A binder for this face of Syd, a protein from Alteromonadaceae, has a mixed chemical problem to solve. Acidic loops lie near hydrophobic strand residues and helices bearing polar and charged groups. Covering the oily parts sheds water favorably, but burying a charge or hydrogen-bonding group without a partner carries a cost.

Target sequence: MENIVQQSLHKLMRDLQQAAASHPALMTTEFEAELASPCYVGNASQGEPCTWQPVPMEGEYTFANIENALHITLNEQFCKFFTTYWSFNLPVKAEQGNCELLQVCSEEDFERLQQNLIGHLLMKQRLKQPPTLFFGLTDEDDFILSVDNASGEVVLEQVGKLPTRCLAPDLATFIDGLTPAV

Starting nanobody: EVQLVESGGGLVEAGGSLRLSCVASGLTLSRYNNAWFRQVPGQEREFVSHINRKGDRTYYADSVKGRFTISRDNAKNAMYLQMNELKPDDTAVYYCAAGNGDIFVAGLPEFYDFWGQGTQVTVSS

Co-folded model of the target and the binder:
């Protein structure tokens, strides 16, 4: 049986694909050849709009290098959330407003996510704050969405500060409440 | 060869304004996240402001929020820092930077691969 967060993500991907039929911008992004993303559909010139689709992530991708380097176990829903699909970021709407769920669109992008996550976790350690795992951007520039690594709760976090609000008991529940940002 | 060149620094009275510019050559700023840092001699570089690759998201250090505004003009391959209500504590060398560090690590200099040479801002009381 798949992790429950993967089931939530599959539903969201289906909802986005259905909504894109009448709102193609939901699954259109600027073509960047250097990304080498398997998600691009068809041919496009650099800088032009290109349709994309999520692609199941095949192979074994994990966060074990981070866990070993920092002596930490990362929340399983967070790890599965980033290792289920190759995808561009997901434009969605939560109860509080529009947000954008991060994804990784290529192997290079996965490496960049890991580098950024390590930097974030080291900063939390230096500030003596509990570890959080960012996964989304809100419509307020300095507020992000994170998983509290200890509790598994989804929290609203202001960059550089302690989280201010619990939004859901876990990532799967948070995703179940989302719809495409039409 | 990649170059980031800052300009617009100088001497200004407290309460005044300055606008810094950073022009890039050999690199397209909009393919990277961009930032301003500042440094007082004998201290570490301090994060000031960040603008993401798409240009639609900005982030500021608490000490400058509401007073400073970062922007980018992709046609000119340039970014700017508008500094209002300047204080003596804003006196520093200001550097522009570009790299792959997103908002989550915006304040960490190691996430920026390209740096300018700096421009001096001096705020007199």
């Amino acid at each position: 049986m798949e992790n429950i967060v993967q089931q939530s993500l599959h539903k969201l991907m289906r909802d986005l694909q259905q909504a894109a039929a009448s709102h193609p911008a939901l699954m259109t992004t600027e073509f960047e050849a250097e990304l080498a993303s398997p998600c691009y559909v068809g041919n496009a010139s650099q800088g032009e709009p290109c349709t994309w689709q999520p692609v199941p992530m095949e192979g074994e991708y994990t966060f074990a290098n981070i866990e070993n380097a920092l002596h930490i176990t990362l929340n399983e829903q967070f790890c599965k959330f980033f290792t289920t699909y190759w995808s561009f970021n997901l434009p969605v709407k939560a109860e509080q407003g529009n947000c954008e769920l991060l994804q990784v669109c290529s192997e290079e992008d996965f490496e960049r996510l890991q580098q950024n996550l390590i930097g974030h976790l080291l900063m939390k350690q230096r500030l003596k704050q509990p570890p959080t795992l960012f996964f989304g951007l809100t419509d307020e520039d300095d507020f992000i969405l994170s998983v509290d690594n200890a509790s598994g709760e989804v929290v609203l976090e202001q960059v550089g500060k302690l989280p201010t609000r619990c939004l859901a008991p876990d990532l799967a529940t948070f995703i179940d409440g989302l719809t495409p940002a039409v | 060869e990649v170059q980031l060149v800052e300009s617009g620094g100088g001497l200004v009275e407290a309460g005044g304004s300055l606008r810094l510019s950073c022009v890039a050559s050999g690199l397209t700023l909009s393919r990277y996240n961009n930032a301003w840092f500042r440094q007082v001699p004998g201290q570490e570089r301090e994060f000031v402001s960040h603008i993401n690759r798409k240009g639609d998201r900005t982030y500021y250090a608490d000490s400058v929020k509401g007073r400073f505004t970062i922007s980018r003009d992709n046609a000119k391959n340039a970014m700017y820092l508008q500094m209002n209500e300047l204080k003596p504590d804003d006196t520093a060398v200001y550097y522009c930077a570009a790299g792959n560090g997103d908002i989550f690590v915006a304040g960490l200099p190691e996430f920026y691969d390209f740096w300018g040479q700096g421009t001096q801002v001096t705020v007199s009381s």

Numbering runs sequentially along each chain, without an antibody scheme. Every mutation is in the binder, and each mutant is built on and compared with the current lead, initially the starting nanobody. All structures and binding effects are computed, and none has been checked by experiment.

Problem: Is binding predicted to be worse or better with Y59I, G101R and F111Q?

Solution: Far worse. In the lead, Y59 in CDR2 rests against target D142 and V159. In CDR3, G101 grazes target N116, while F111 covers target Q115, N116 and G119. The mutant cannot be placed reliably, so its contacts offer no explanation.

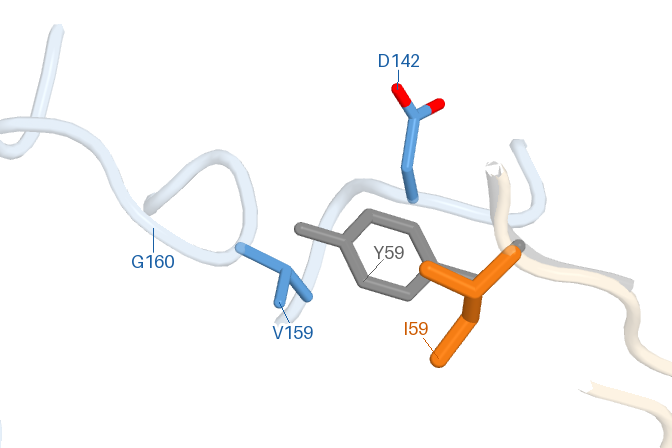
Y59I laid onto the earlier pose by target D142, V159 and G160, with old side chains gray, new ones orange and target residues blue. Throughout, dashed lines are the polar contacts of just the one model drawn; some don't hold up in repeat predictions, and the text doesn't count them.

Problem: Should R57F, E110R, F111Y be considered a predicted gain-of-binding variant?

Solution: No, it is predicted to lose heavily. R57 in CDR2 lies against target L137 and D141 and hydrogen-bonds to the target backbone at T138, E140 and D141, which a phenyl ring cannot do. E110R reverses a CDR3 charge near target R126, and F111Y adds a hydroxyl. The first two are plausible liabilities, but no trustworthy pose emerges to confirm this.

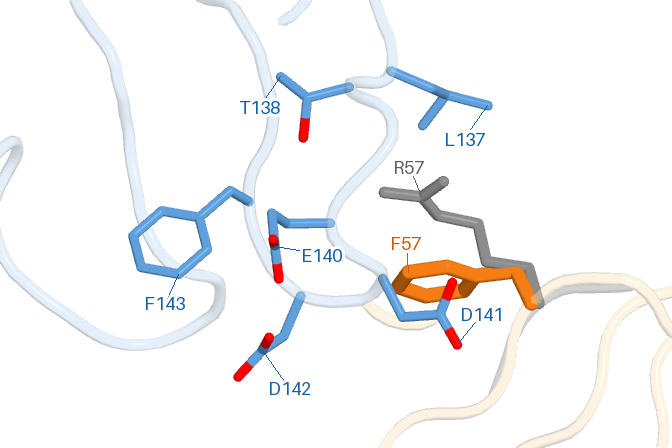
R57F laid onto the earlier pose, with target L137, T138 and E140 through F143.

Problem: Are F104W, V105Y and F111Q likely to strengthen modeled binding?

Solution: No, they probably weaken it greatly. F104 in CDR3 occupies the hydrophobic patch of target L102, F134, L137 and I144, while V105 meets target N116, G119 and H120. Larger rings might crowd these places, and Q111 gives up an aromatic face, but the mutant's placement is too uncertain to tell.

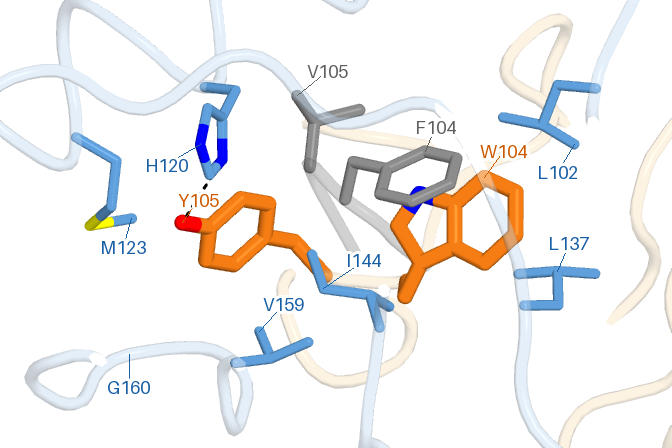
F104W and V105Y, with target L102, H120, M123, L137, I144 and V159.

Problem: Does predicted binding get worse or better with Y59L, F104M and G107Y?

Solution: Better. L59 keeps target D142 but lets go of V159. The flexible M104 retains target F134 and I144, trading L102 and L137 for H120 and V159. In CDR3, where G107 has no stable partner, tyrosine reaches target M123, V159 and G160. Covering this nonpolar surface plausibly helps, although the mutations share the credit. All three enter the current lead.

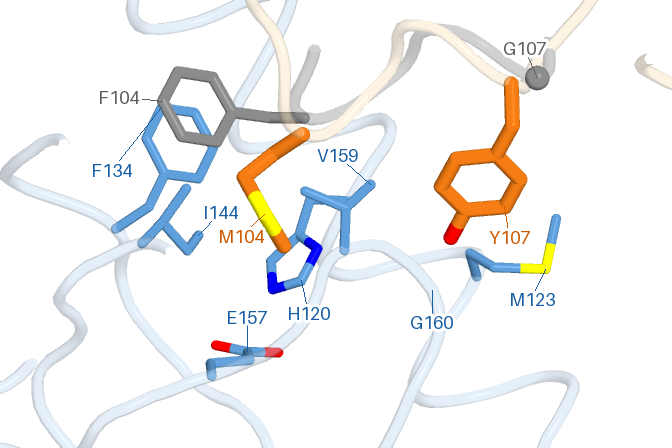
F104M and G107Y, with target H120, M123, F134, I144, V159 and G160.

Problem: Do the models make D56T, T58S a gain-of-binding variant?

Solution: No, predicted binding is about neutral, and the lead stays. In CDR2, residue 56 only brushes target D141 either way. S58 keeps the backbone hydrogen bond to D141 but loses threonine's additional bond, and M104 leaves target H120. Neither lost contact appears crucial.

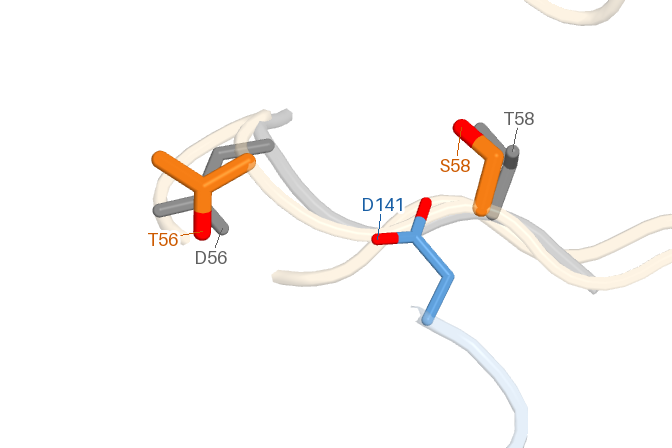
T58S and D56T beside target D141.

Problem: Are R53Y, N100W, V105Y and F111T expected to strengthen binding?

Solution: No, they are expected to weaken it sharply. Y53 in CDR2 forfeits the salt bridge to target E32. In CDR3, W100 leans on target R112 and N116, but Y105 keeps only target H120 and T111 disengages. The binder shifts, breaking hydrogen bonds from R57 and T58 to target D141. R31 in CDR1 gains a salt bridge to target E108 but approaches the like-charged target R112. The new bulk may dislodge CDR2.

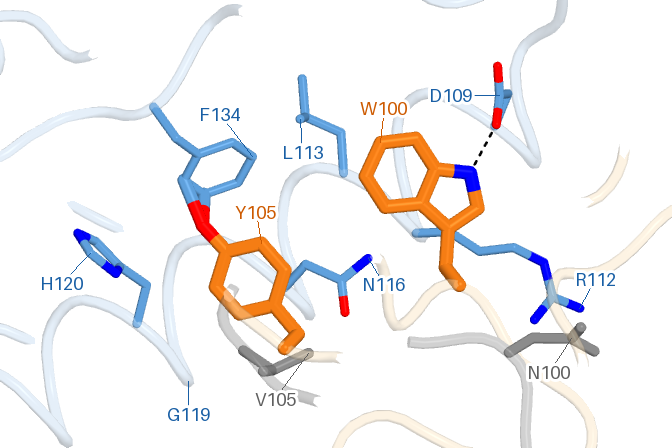
V105Y and N100W, with target R112, N116, G119, H120 and F134.

Problem: Is modeled binding worse or better with T58I, L59F and G101N?

Solution: Neither; it is essentially unchanged, so the lead stays. I58 preserves the backbone hydrogen bond to target D141, suggesting that the main chain matters most here. F59 adds target V159 to its D142 contact, N101 merely skims target R112 and N116, and M104 loses target H120.

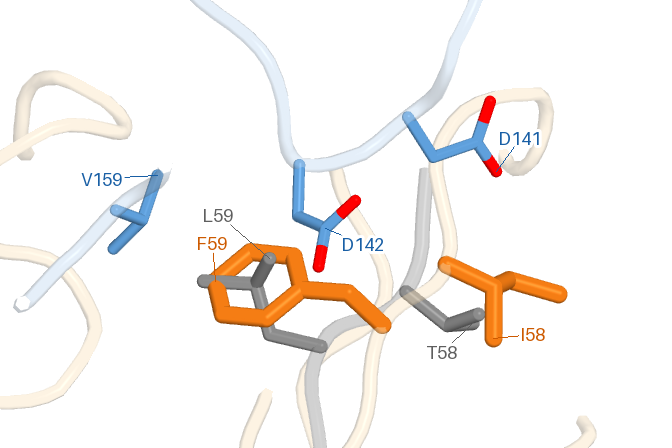
L59F and T58I, with target D141, D142 and V159.

Problem: Should R57N, Y107N count as a computed gain-of-binding variant?

Solution: No, computed binding falls. N57 hydrogen-bonds to target D141 but loses arginine's bonds to the loop backbone and its contact with target L137. N107 hardly reaches target M123 and V159, which tyrosine covers. Both replacements seem too short for the job.

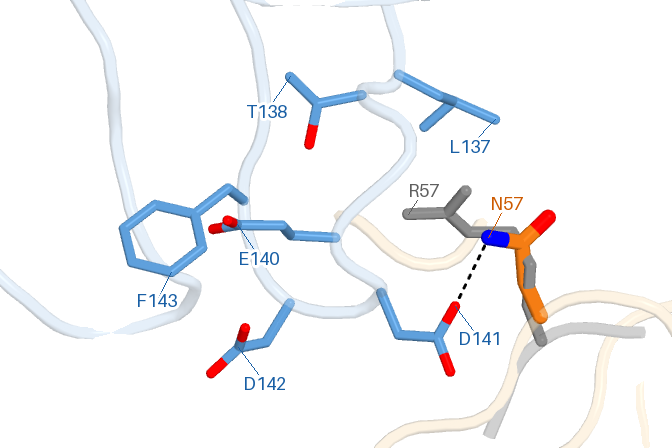
R57N, with target L137, T138 and E140 through F143.

Problem: Are R57D and Y107L likely to tighten the predicted binding?

Solution: No, they probably loosen it. D57 replaces the backbone bonds with a negative charge beside target D141, where repulsion is likely. L107 holds target M123 but not V159 or G160. Although L108 gains target G119, the salt bridges from R31 to target E34 and R53 to target E32 disappear.

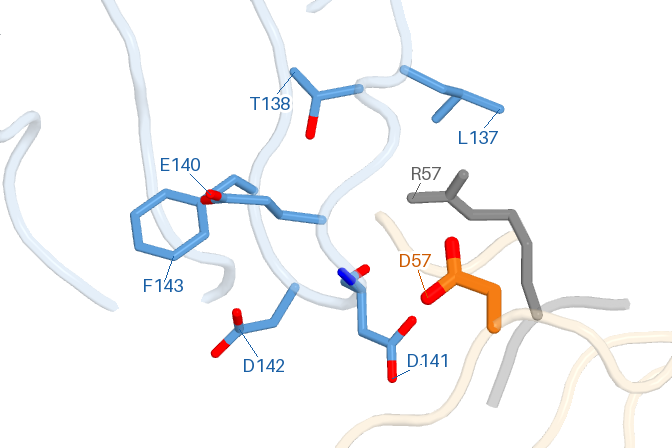
R57D, with target L137, T138 and E140 through F143.

Problem: Is binding expected to be worse or better with R57W, M104F and V105N?

Solution: Much worse. W57 still lies against target L137 and D141 but keeps a backbone bond only to D141. F104 loses target V159, and N105 swaps nonpolar contact for hydrogen bonds to target N116 and H120. R53 leaves target E32 and nears target R112, while D56 and D62 approach target E100 and D142, respectively. These like-charge pairs, along with lost contacts at T58 and F111, may outweigh the new bonds.

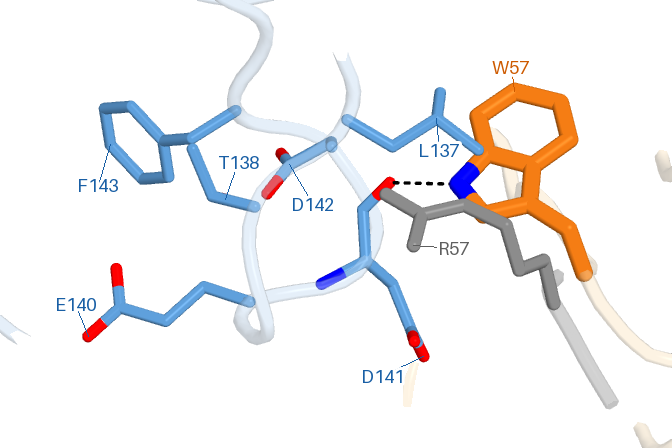
R57W, with target L137, T138 and E140 through F143.

Problem: Is I103M, F111W a gain-of-binding variant in the predictions?

Solution: No, predicted binding declines. In CDR3, M103 settles against target F134 and L137, whereas isoleucine makes only glancing contacts. Its neighbor M104, however, loses target I144, so the methionines may compete for the patch. W111 covers the same target Q115, N116 and G119 as phenylalanine.

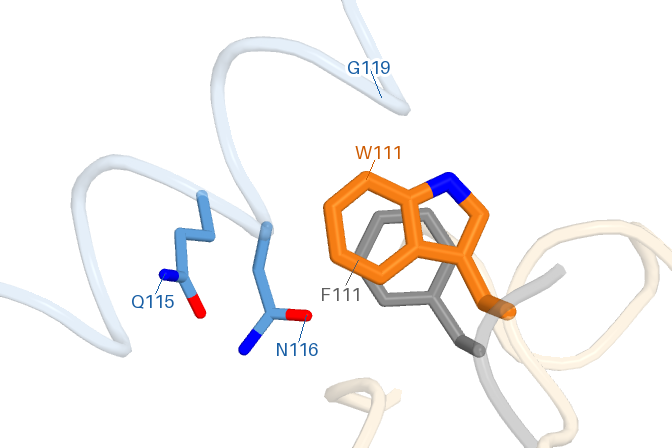
F111W, with target Q115, N116 and G119.

Problem: Are D56N, D102S and L108T predicted to strengthen binding?

Solution: No, they are predicted to weaken it severely. In CDR3, S102 retains the backbone hydrogen bond to target N116 but loses aspartate's salt bridge to target R112 and its contact with target F134. The more polar T108 withdraws from target M123, and F111 loses target N116. N56 remains marginal at target D141, so the CDR3 losses are the likelier cause.

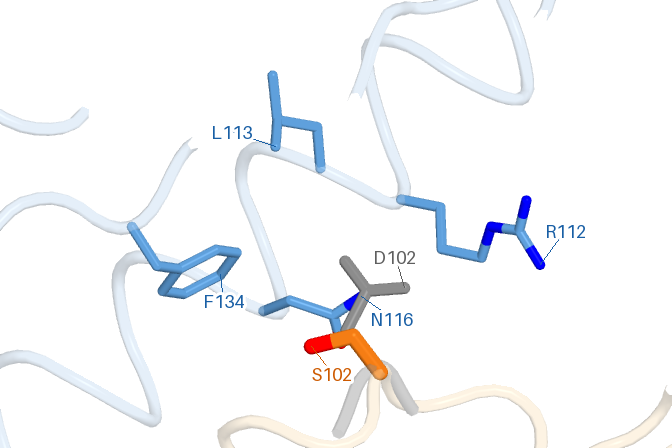
D102S, with target R112, L113, N116 and F134.

Problem: Is computed binding worse or better with N34S, N100S, P109A and F111V?

Solution: Better. S100 fits against target R112, which asparagine only grazes. Residues 34 in CDR1 and 109 in CDR3 have no lasting target contact before or after, and V111 abandons target Q115, N116 and G119. Elsewhere, R57 gains a salt bridge to target D141 and L108 reaches target G119. Smaller residues may let the loops seat better, though the contacts explain this only partly. All four join the current lead.

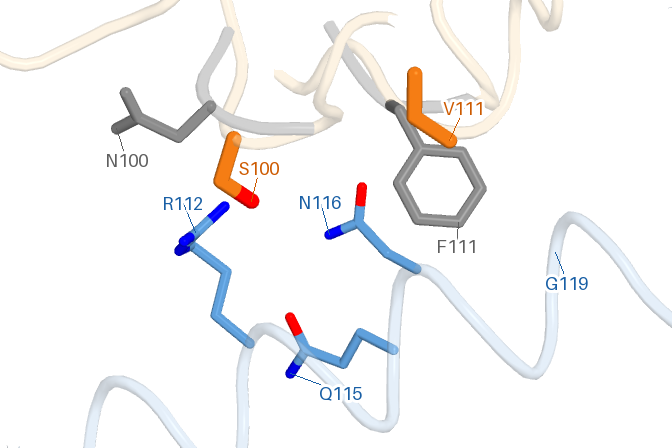
N100S and F111V, with target R112, Q115, N116 and G119.

Problem: Should R57L, M104F be classed as a predicted gain-of-binding variant?

Solution: No, it is predicted to lose binding. F104 adds target L102, G136 and L137 to methionine's partners, F134 and I144. L57, however, scarcely reaches target L137 and loses both the salt bridge to target D141 and the bond to the target's T138 backbone. Broader hydrophobic contact apparently cannot make up for this.

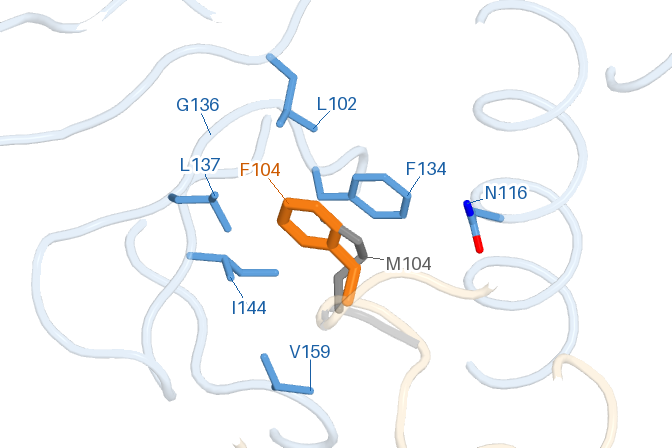
M104F, with target L102, F134, G136, L137 and I144.

Problem: Are N52S and L108V likely to strengthen binding in the model?

Solution: Yes, likely. Residue 52 in CDR2 has no consistent target partner in either form, and V108 covers target G119 and M123 just as leucine does. S100 gains a backbone hydrogen bond to target R112, hinting at a subtle loop adjustment that the mutated residues' own contacts do not explain. Both mutations pass into the current lead.

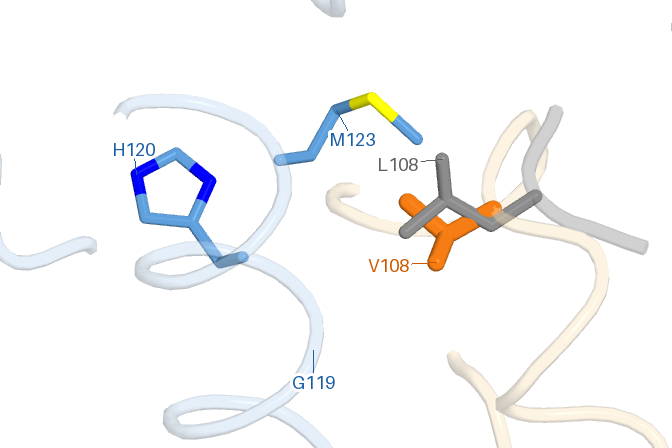
L108V, with target G119, H120 and M123.

Problem: Does modeled binding become worse or better with R53Y and G101E?

Solution: Far worse. Y53 loses the salt bridge to target E32. K54 also loses its bridges to target E30 and E32, and R57 its bridge to target E100. E101 only brushes target R112 and N116, forming no compensating pair. The charged CDR2 contacts seem to depend on one another.

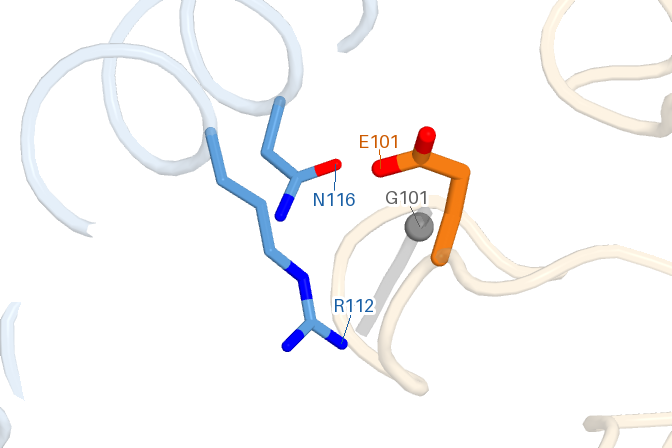
G101E, with target R112 and N116.

Problem: Is S100T, V105T, E110F expected to be a gain-of-binding variant?

Solution: No, it is expected to lose binding. T100 still touches target R112 but keeps a backbone hydrogen bond only to target N116. T105 retains valine's contacts and adds a hydrogen bond to N116. F110 trades the salt bridge with target R126 for contact with target G119. The lost bonds to the arginines probably outweigh these additions.

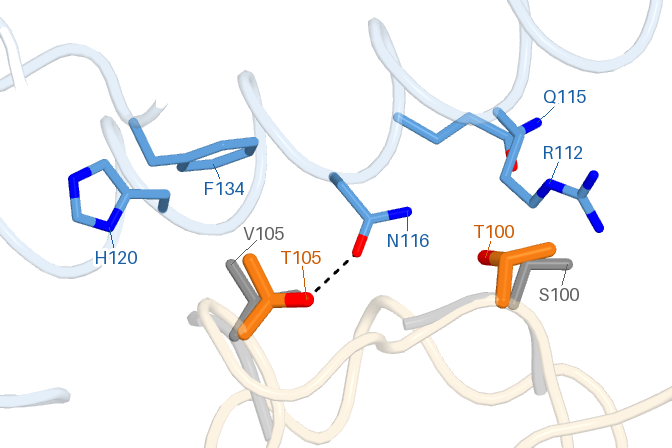
V105T and S100T, with target R112, Q115, N116, H120 and F134.

Problem: Are K54N and T58L likely to improve predicted binding?

Solution: No, they probably reduce it. The shorter, neutral N54 gives up lysine's salt bridges to target E30 and E32. L58 keeps the backbone bond to target D141, while S100 loses its bond to target R112. Since position 58 tolerates serine and isoleucine, the missing charge is the stronger suspect.

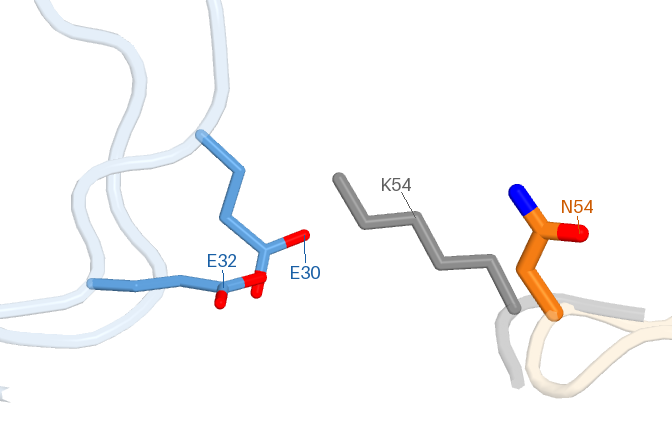
K54N, with target E30 and E32.

The best design overall is the lead completed by N52S and L108V, which also carries N34S, Y59L, N100S, F104M, G107Y, P109A and F111V. Its interface is modeled with confidence, and it is predicted to bind far better than the starting nanobody.

Final nanobody: EVQLVESGGGLVEAGGSLRLSCVASGLTLSRYNSAWFRQVPGQEREFVSHISRKGDRTLYADSVKGRFTISRDNAKNAMYLQMNELKPDDTAVYYCAAGSGDIMVAYVAEVYDFWGQGTQVTVSS

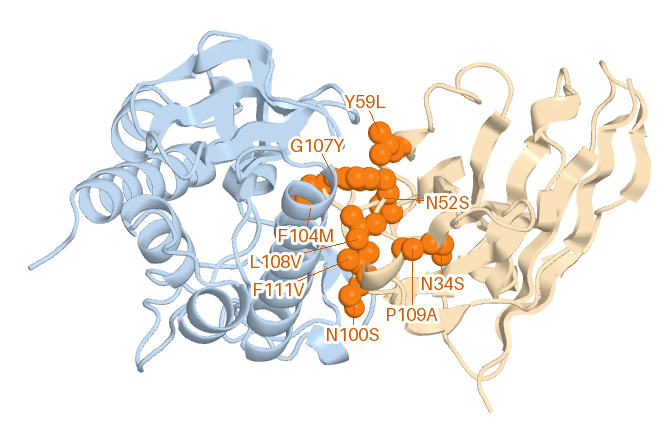
The whole final complex, with the target pale blue, the binder pale orange and side chains changed from the start as orange spheres.

Because mutations always come in groups, preferences at single positions are inferences. The predictions favor long, positive CDR2 side chains facing the target's acids: R53 for E32, K54 for E30 and E32, and R57 for E100, D141 and the loop backbone. Every mutant that replaces one of them fares worse. Position 58 binds target D141 through its backbone and is more forgiving. Binder R31, D62 and K65, never varied, pair with target E34, K161 and D142, respectively.

In CDR3, the predictions favor acids at 102 and 110 for target R112 and R126, and a small serine at 100 whose backbone bonds to target R112 and N116. Hydrophobic side chains fill the space between: methionine at 104 on target F134 and I144, tyrosine at 107 across target M123, V159 and G160, and compact valines at 105 and 108 along the helix. Position 111 needs no aromatic ring. The changes to avoid are removing paired charges, placing an acid beside target D141, shortening 107, and making 105 bulky or either valine position polar.